# Reading the interface between a nanobody and a DUF4249 protein

The starting design is a 125-residue nanobody that lays its CDR3 across strands and adjoining loops of its target, a DUF4249 family protein from Cytophagales.

Target sequence: MKKTIYLLTVVTTIFLTGCQNENSVNPRPTEEIVSTVTISGRVRAELVTTNAVLENAPDGLKIVAEISTRDLAQNPSSSITYPNKYYETTLSNGQYSINVEAGPFGSTVRLYFPDFRADVQTASTPVSTLFSGATRTDFVVKGVSSIVDFNY

Starting nanobody: EVQLVESGGGLVEAGGSLRLSCVASGLTFGDYAMAWFRQVPGQEREFVSHISRSGGDTYYADSVKGRFTISRDNAKNAMYLQMNELKPDDTAVYYCAAIRPRIRDFFTPELYRFWGQGTQVTVSS

Here is the predicted structure of the unmutated complex.
Amino acid sequence: MKKTIYLLTVVTTIFLTGCQNENSVNPRPTEEIVSTVTISGRVRAELVTTNAVLENAPDGLKIVAEISTRDLAQNPSSSITYPNKYYETTLSNGQYSINVEAGPFGSTVRLYFPDFRADVQTASTPVSTLFSGATRTDFVVKGVSSIVDFNY
Amino acid sequence: EVQLVESGGGLVEAGGSLRLSCVASGLTFGDYAMAWFRQVPGQEREFVSHISRSGGDTYYADSVKGRFTISRDNAKNAMYLQMNELKPDDTAVYYCAAIRPRIRDFFTPELYRFWGQGTQVTVSS
Repeated sequence: MKKTIYLLTVVTTIFLTGCQNENSVNPRPTEEIVSTVTISGRVRAELVTTNAVLENAPDGLKIVAEISTRDLAQNPSSSITYPNKYYETTLSNGQYSINVEAGPFGSTVRLYFPDFRADVQTASTPVSTLFSGATRTDFVVKGVSSIVDFNY
Repeated sequence: EVQLVESGGGLVEAGGSLRLSCVASGLTFGDYAMAWFRQVPGQEREFVSHISRSGGDTYYADSVKGRFTISRDNAKNAMYLQMNELKPDDTAVYYCAAIRPRIRDFFTPELYRFWGQGTQVTVSS
């Protein structure tokens, strides 16, 4: 499977040093510095055993992307439990495209490809089978689209 | 070109042991679940054993459970069948086969895309 990551690295780290006692310590609201990035790919399955190619996996499969919201924080704290965030898309014509949030230092994305049942065309009669899904891990950064293909 | 090549068959007396090997080339071995089937002339291929991609899950036909052990070594692109306590009824041509992962439907030969040429196992009384 091809995984093409175009890295446009603009990591500008601005270190603000120093404590100022006269500054009234107004905790600024922590703002998430995030960018929406696209993960896309082709999803195929062996729905015909008598040819040399894989077919598109069926339309309608729900593909889920998961990140930890810790990745969205500019200043994550070890004392906070960060919930996961979920994004969904539906497979169409063997392809999916899903927008996820890349945090200030990127996000680790877990992609869930579901189990599904389908008839497989064989040399004799069709056979119903349950295809096994999987989880794939990807890493996304601002300004870089990602391609994650999956073959069942 | 995908190739699955079996070896290790032969003639053995009842109660004996054999170890079959299946070496794969032309595929990403770790993406495939693997199985052994066997066939006696004039009969349909019979499921023997199945092993998941990682080797973490194994399944056996009732007739061989407790006597046969399937294993795999993904670094060597190889799958194995250790056959102990062999009986004359185990006489057959043994085939290795590869399938992309399925849940519970891995005993159906028609679903397997890639097959070896087979190795003869003969168990004498």

Residues are numbered sequentially along each chain, without an antibody scheme. All structures and shifts in binding are computed, and none has been confirmed by measurement.

The binder's I103 pairs its backbone with that of target L130, while binder R102 lies against target T129 and F131. The binder's L111 covers a largely nonpolar patch formed by target V120, V127 and T129, and its R100 rests on target L54 and Y152. Salt bridges link binder D105 to target R117 and binder R113 to target E46. In CDR2, R53 sits near another positive charge, the target's R136.

Each candidate is built on the best design so far, which we call the baseline.

## 1. E110S and R113N

If E110S and R113N are introduced into the binder, binding is predicted to weaken sharply. In the baseline, E110 leans on target T122, while R113 pairs with target E46 and hydrogen-bonds to the backbone of T49 and N51. Asparagine is neutral and much shorter, so it probably cannot span those partners. The candidate has no reliable placement on the target, which leaves its own contacts unknown.

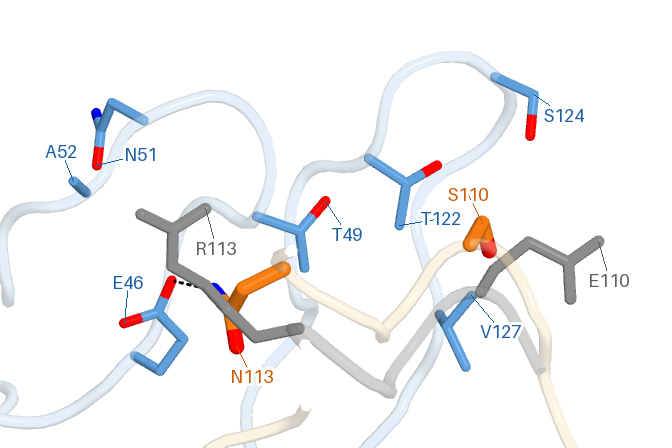
Binder changes E110S and R113N, with old side chains in gray, new ones in orange and target residues, including E46, T49, N51 and T122, in blue. These views use one predicted model apiece and draw its polar contacts as dashes; the discussion ignores those that don't recur across predictions.

## 2. E110Y and R113N

So, the E110Y and R113N candidate versus the baseline: the candidate is predicted to bind far more weakly. Tyrosine offers target T122 more surface than serine does, yet no convincing complex forms. Suspicion falls on the shared R113N, although both replacements for E110 could be harmful too.

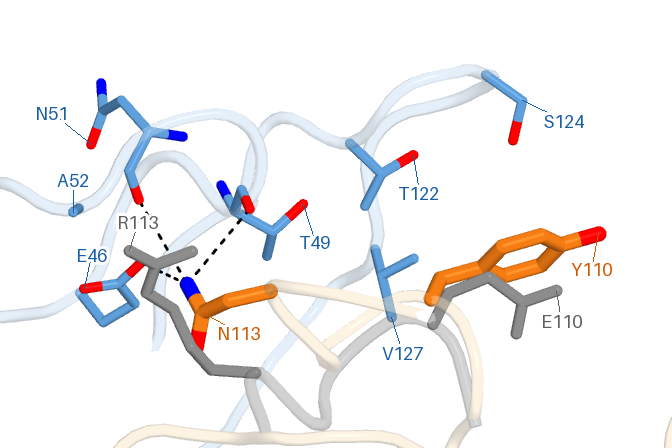
Binder changes E110Y and R113N beside target E46, T49, N51 and T122.

## 3. P101F and D105N

Engineered into the baseline, P101F and D105N loosen predicted binding. P101 only grazes target F131 and S132, whereas D105 bridges to target R117 and hydrogen-bonds to T129 and the L130 backbone. The new arrangement is uncertain. An amide would give up the charge pairing, and removing proline may make the loop more flexible, so either change could be responsible.

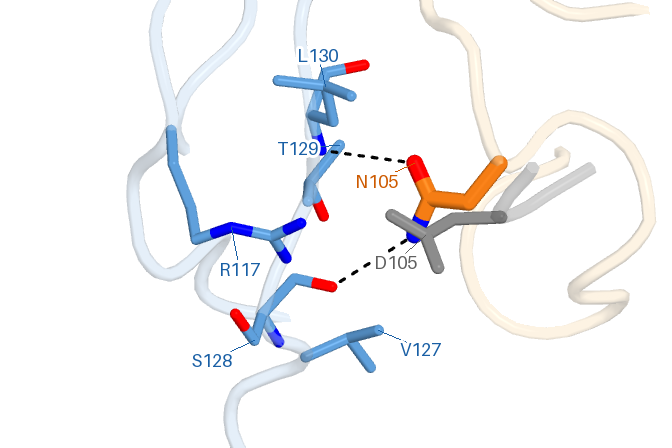
Binder change D105N with target R117, T129 and L130.

## 4. R100L and L111S

The R100L and L111S candidate looks, by prediction, like a much worse binder than the baseline. It settles into no dependable position, so we must reason from the old contacts. Serine would leave much of the target's V120 and V127 patch uncovered, and leucine may not reach target L54 and Y152 as the long R100 does.

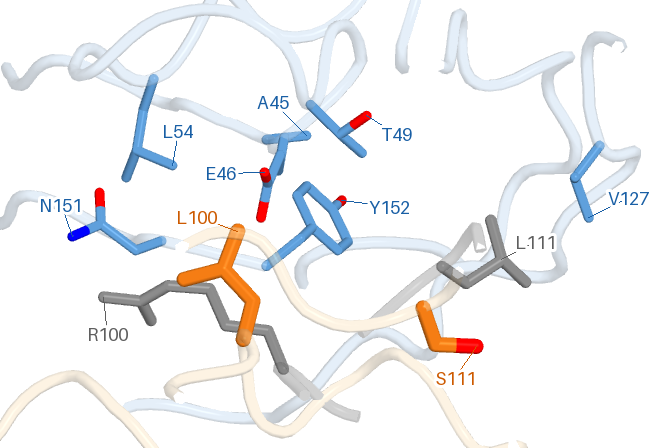
Binder changes R100L and L111S among target E46, L54, V127 and Y152.

## 5. R102F and R113H

It would seem that R102F and R113H leave computed affinity much lower. R102 lies on target T129 and F131 and hydrogen-bonds to T129. A phenylalanine side chain could supply packing but no such bond, while histidine at 113 is probably too short and too seldom charged to replace arginine at target E46. The modelled complex is too uncertain to confirm either idea.

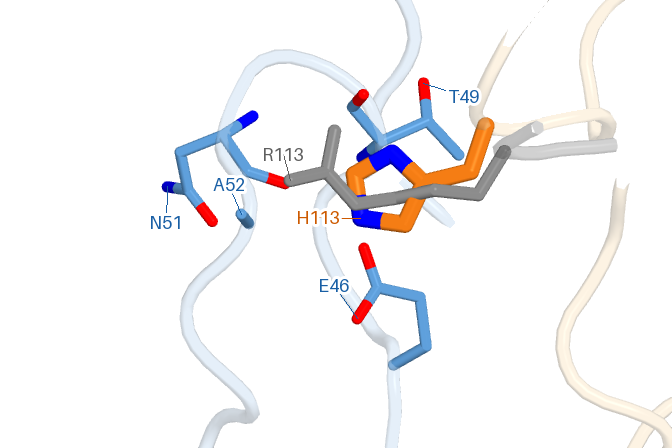
Binder change R113H near target E46, T49, N51 and A52.

## 6. P101R and L111I

When P101R and L111I are applied, the hold on the target is expected to weaken greatly. No trustworthy docking emerges. Isoleucine keeps leucine's hydrophobicity but branches closer to the backbone, which may spoil the fit on target V120, V127 and T129. Equally, P101 may matter for loop shape despite its slight contact with the target.

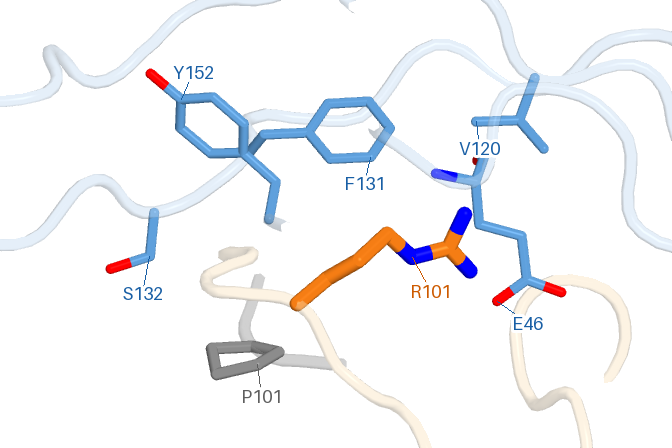
Binder change P101R, overlaid on the earlier design's pose, with target E46, F131, S132 and Y152.

## 7. I103L and L111M

If I103L and L111M go into the binder, predicted binding falls steeply. I103 sits against target D115, L130 and S132, and its backbone bond to L130 should in principle survive a swap to leucine. Methionine is likewise a mild replacement on the target's valine patch. Even so, the candidate cannot be placed with confidence, and the old contacts do not explain so large a loss.

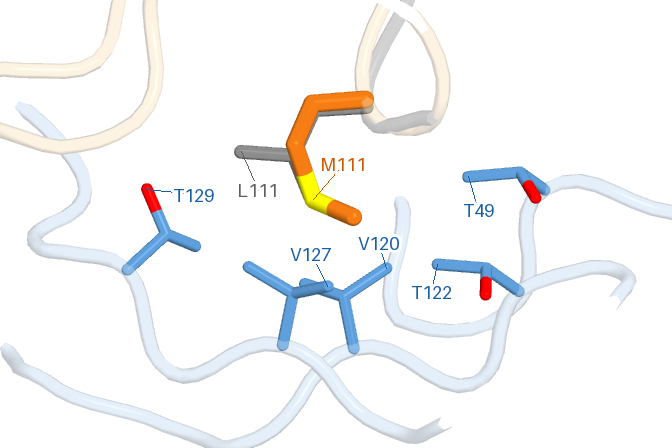
Binder change L111M, superimposed on the earlier design's pose, beside target V120, V127 and T129.

## 8. R100Y and L111T

Set against the baseline, the R100Y and L111T candidate is modelled as a far weaker binder, with its position unresolved. A rigid tyrosine may not follow arginine's path over target L54 and Y152. Threonine, smaller and more polar than leucine, would probably cover target V120 and V127 poorly.

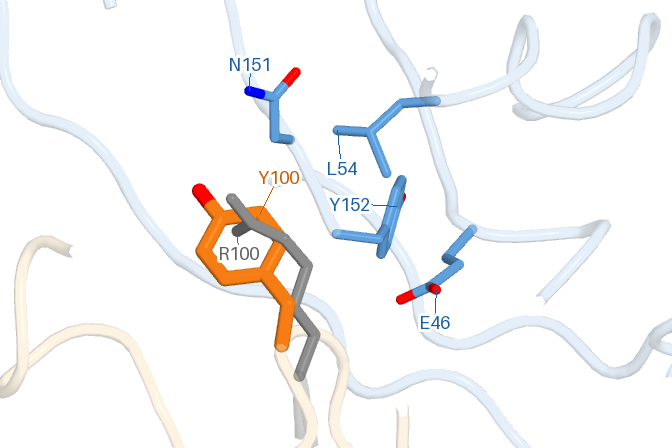
Binder change R100Y, placed on the earlier design's pose, with target E46, L54, N151 and Y152.

## 9. L111F and R113H

Built into the baseline, L111F and R113H greatly loosen predicted binding. Phenylalanine may be too bulky for leucine's seat on target V120, V127 and T129, and histidine again puts the bonds to target E46, T49 and N51 at risk. There is no credible complex to inspect, and the two effects cannot be separated. The starting design remains the baseline.

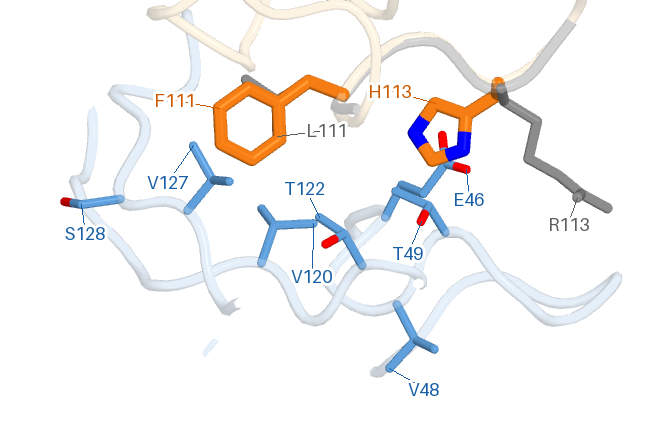
Binder changes L111F and R113H, overlaid on the earlier design's pose, with target E46, T49, V120 and V127.

## 10. S54N and R102Q

The S54N and R102Q candidate looks like a far better binder than the baseline in the predictions. Where R102 lay on target T129 and F131, Q102 rests against F150 and Y152 and pairs its backbone with target S132.

Its neighbours adjust as well. Binder I103 leaves target D115 and L130 for T129, and it is now binder R104 that pairs with the L130 backbone. Binder R100 gains hydrogen bonds to the backbone of target N151 and Y152. This suggests that glutamine lets CDR3 take up a different register along the target strand.

Position 54, in CDR2, makes no lasting contact before or after. R102Q is thus the likelier cause, though it is not tested alone. Both changes carry forward into the new baseline.

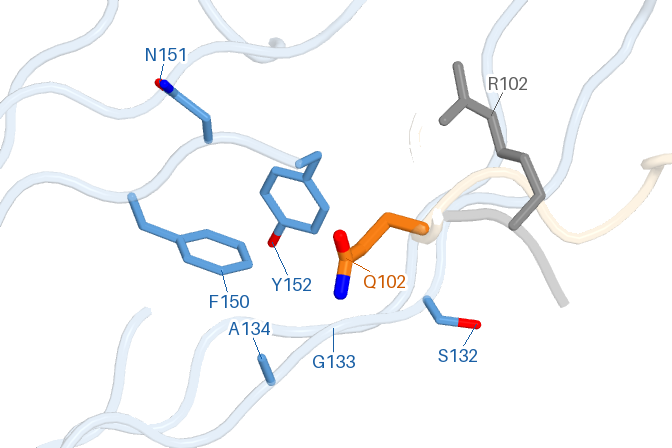
Binder change R102Q, with the earlier binder laid onto the candidate's pose, near target S132, F150 and Y152.

## 11. Q102Y and R104Y

Q102Y and R104Y would seem to leave predicted affinity lower. Y102 keeps glutamine's contacts, adds packing against target A134 and hydrogen-bonds to target R136. Y104 still holds target L130 but loses arginine's packing and hydrogen bond with S132, and binder I103 comes away from target T129. Those losses may outweigh the gains, a reminder that extra contacts at one position need not improve the whole interface.

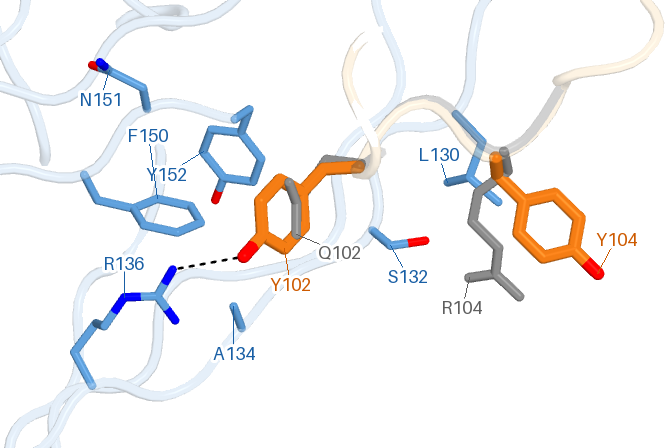
Binder changes Q102Y and R104Y with target L130, S132, A134, R136, F150 and Y152.

## 12. Q102R and T108P

With Q102R and T108P applied, modelled binding weakens severely, and no clear binding mode remains. Restoring arginine plausibly undoes the arrangement that puts Q102 against target S132, F150 and Y152. T108 has no persistent contact in this baseline, but proline there could still distort the loop.

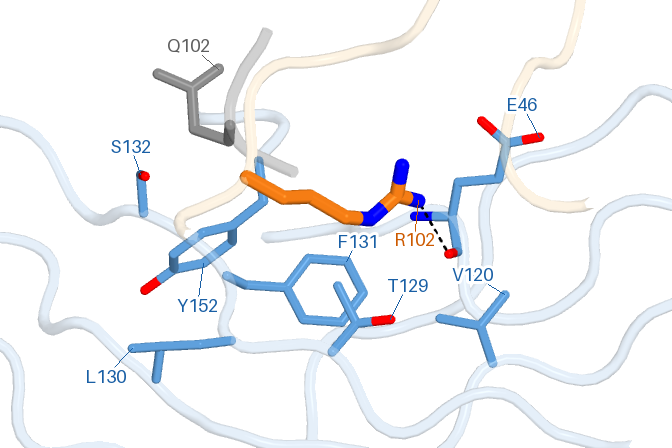
Binder change Q102R among target T129, F131, S132 and Y152.

## 13. R104G and E110F

If R104G and E110F are introduced, binding is expected to be much weaker. Glycine removes the side chain lying over target L130 and S132 and may loosen the backbone that pairs with L130. Phenylalanine, meanwhile, replaces an acid beside target T122 with a large nonpolar ring. The candidate's placement is unreliable, and either change could account for the drop.

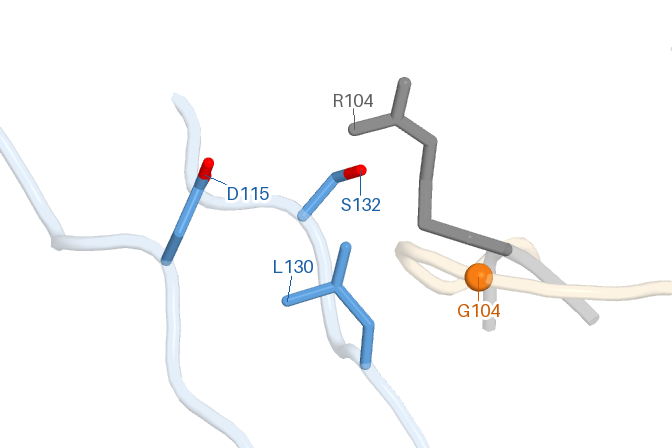
Binder change R104G, superimposed on the earlier design's pose, with target D115, L130 and S132.

## 14. Q102V and R113Y

So, Q102V with R113Y versus the baseline: the candidate binds far more weakly in the computation and finds no settled position. Valine may be too short to follow glutamine to target F150 and Y152. Tyrosine has bulk, but it lacks the charged, hydrogen-donating tip that seems to suit R113 to target E46 and the backbone of T49 and N51.

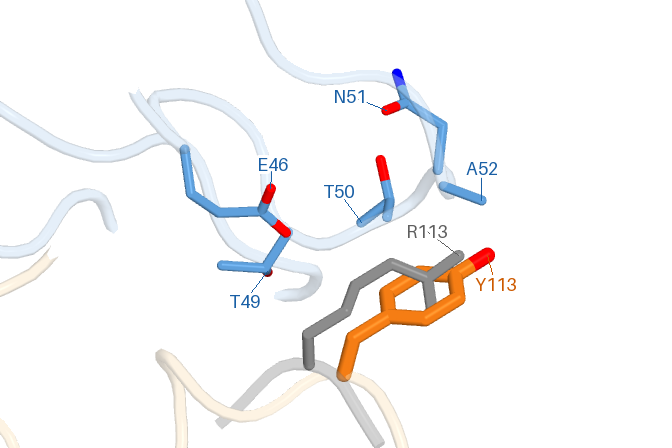
Binder change R113Y beside target E46, T49, T50 and N51.

## 15. D105E and F107W

Engineered into the baseline, D105E and F107W tighten predicted binding. D105, though engaged in the starting design, has no stable target contact in this baseline. E105 recovers the salt bridge to target R117 and the hydrogen bond to the L130 backbone, and it lies against T129 and L130. Its extra methylene probably supplies the reach that the rearranged loop needs.

Neither F107 nor W107 touches the target consistently, although an indirect contribution cannot be excluded. Both changes join the baseline.

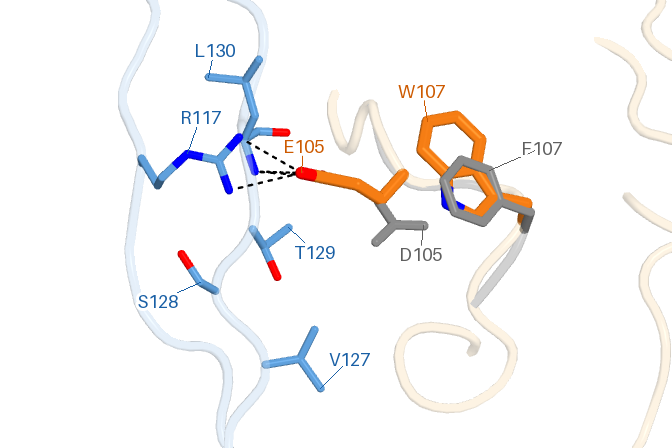
Binder changes D105E and F107W with target R117, V127, T129 and L130.

## 16. L111Y and R113H

The L111Y and R113H candidate looks like a much poorer binder than the baseline, as computed. Tyrosine would bring a large ring and a hydroxyl to target V120 and V127, while histidine would probably fall short of the backbone of target T49 and N51. Without a dependable complex these remain inferences, and neither change is kept.

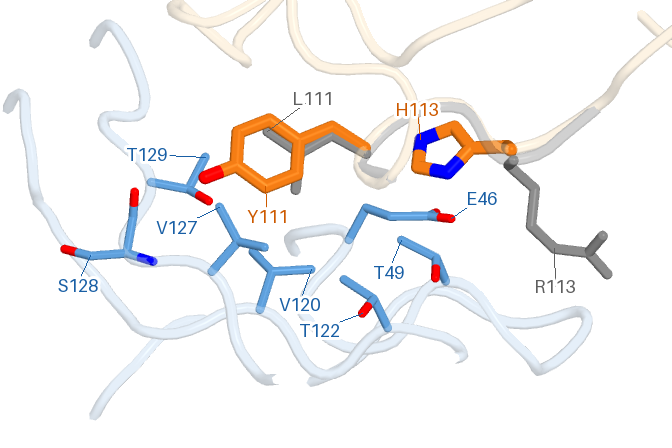
Binder changes L111Y and R113H, laid onto the earlier design's pose, with target E46, T49, V120 and V127.

## The resulting design and what the target asks for

The best design overall is candidate 15, which carries S54N, R102Q, D105E and F107W. It is predicted to bind far better than the start, with moderate confidence in the modelled interface.

Final nanobody: EVQLVESGGGLVEAGGSLRLSCVASGLTFGDYAMAWFRQVPGQEREFVSHISRNGGDTYYADSVKGRFTISRDNAKNAMYLQMNELKPDDTAVYYCAAIRPQIREFWTPELYRFWGQGTQVTVSS

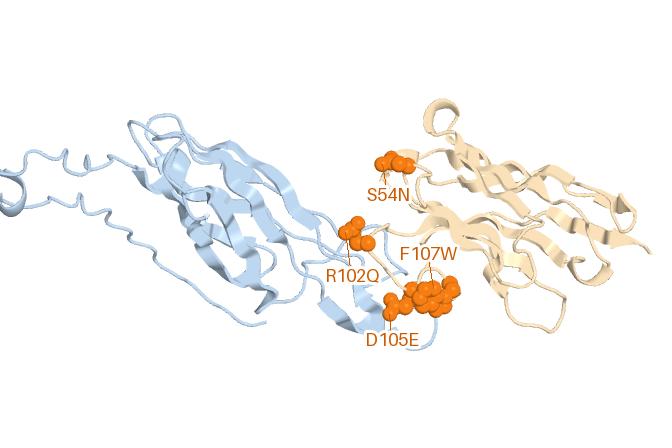
The whole final complex, with the target in pale blue, the binder in pale orange and side chains that differ from the start as orange spheres.

The predictions favor a CDR3 that pairs its backbone with target L130 and S132, through binder positions 104 and 102 respectively. Glutamine at 102 suits this register and lies against target Y152. Arginine at 104 covers target L130 and S132 and, in the final model, forms a salt bridge with D115. Between them, binder I103 supplies nonpolar packing on target T129 and F131, while position 105 appears to need an acid long enough to reach target R117.

Around that segment, the favored designs keep R100 against target E46, L54 and Y152, and E110 beside target T122. They also retain the medium-sized, aliphatic L111 on target V120, V127 and T129, and the long, hydrogen-donating R113 at target E46 and the backbone of T49 and N51. Binder N54 and W107 come along without a demonstrated role.

The predictions argue most consistently against replacing L111 or R113, since every candidate that does so fares far worse, even with isoleucine or methionine at 111. They also give no support to replacing R100, P101, I103, R104 or E110, neutralizing position 105 or putting proline at 108. Because all the changes come in pairs, these preferences are inferred from patterns and contacts, and none is established for a single residue alone.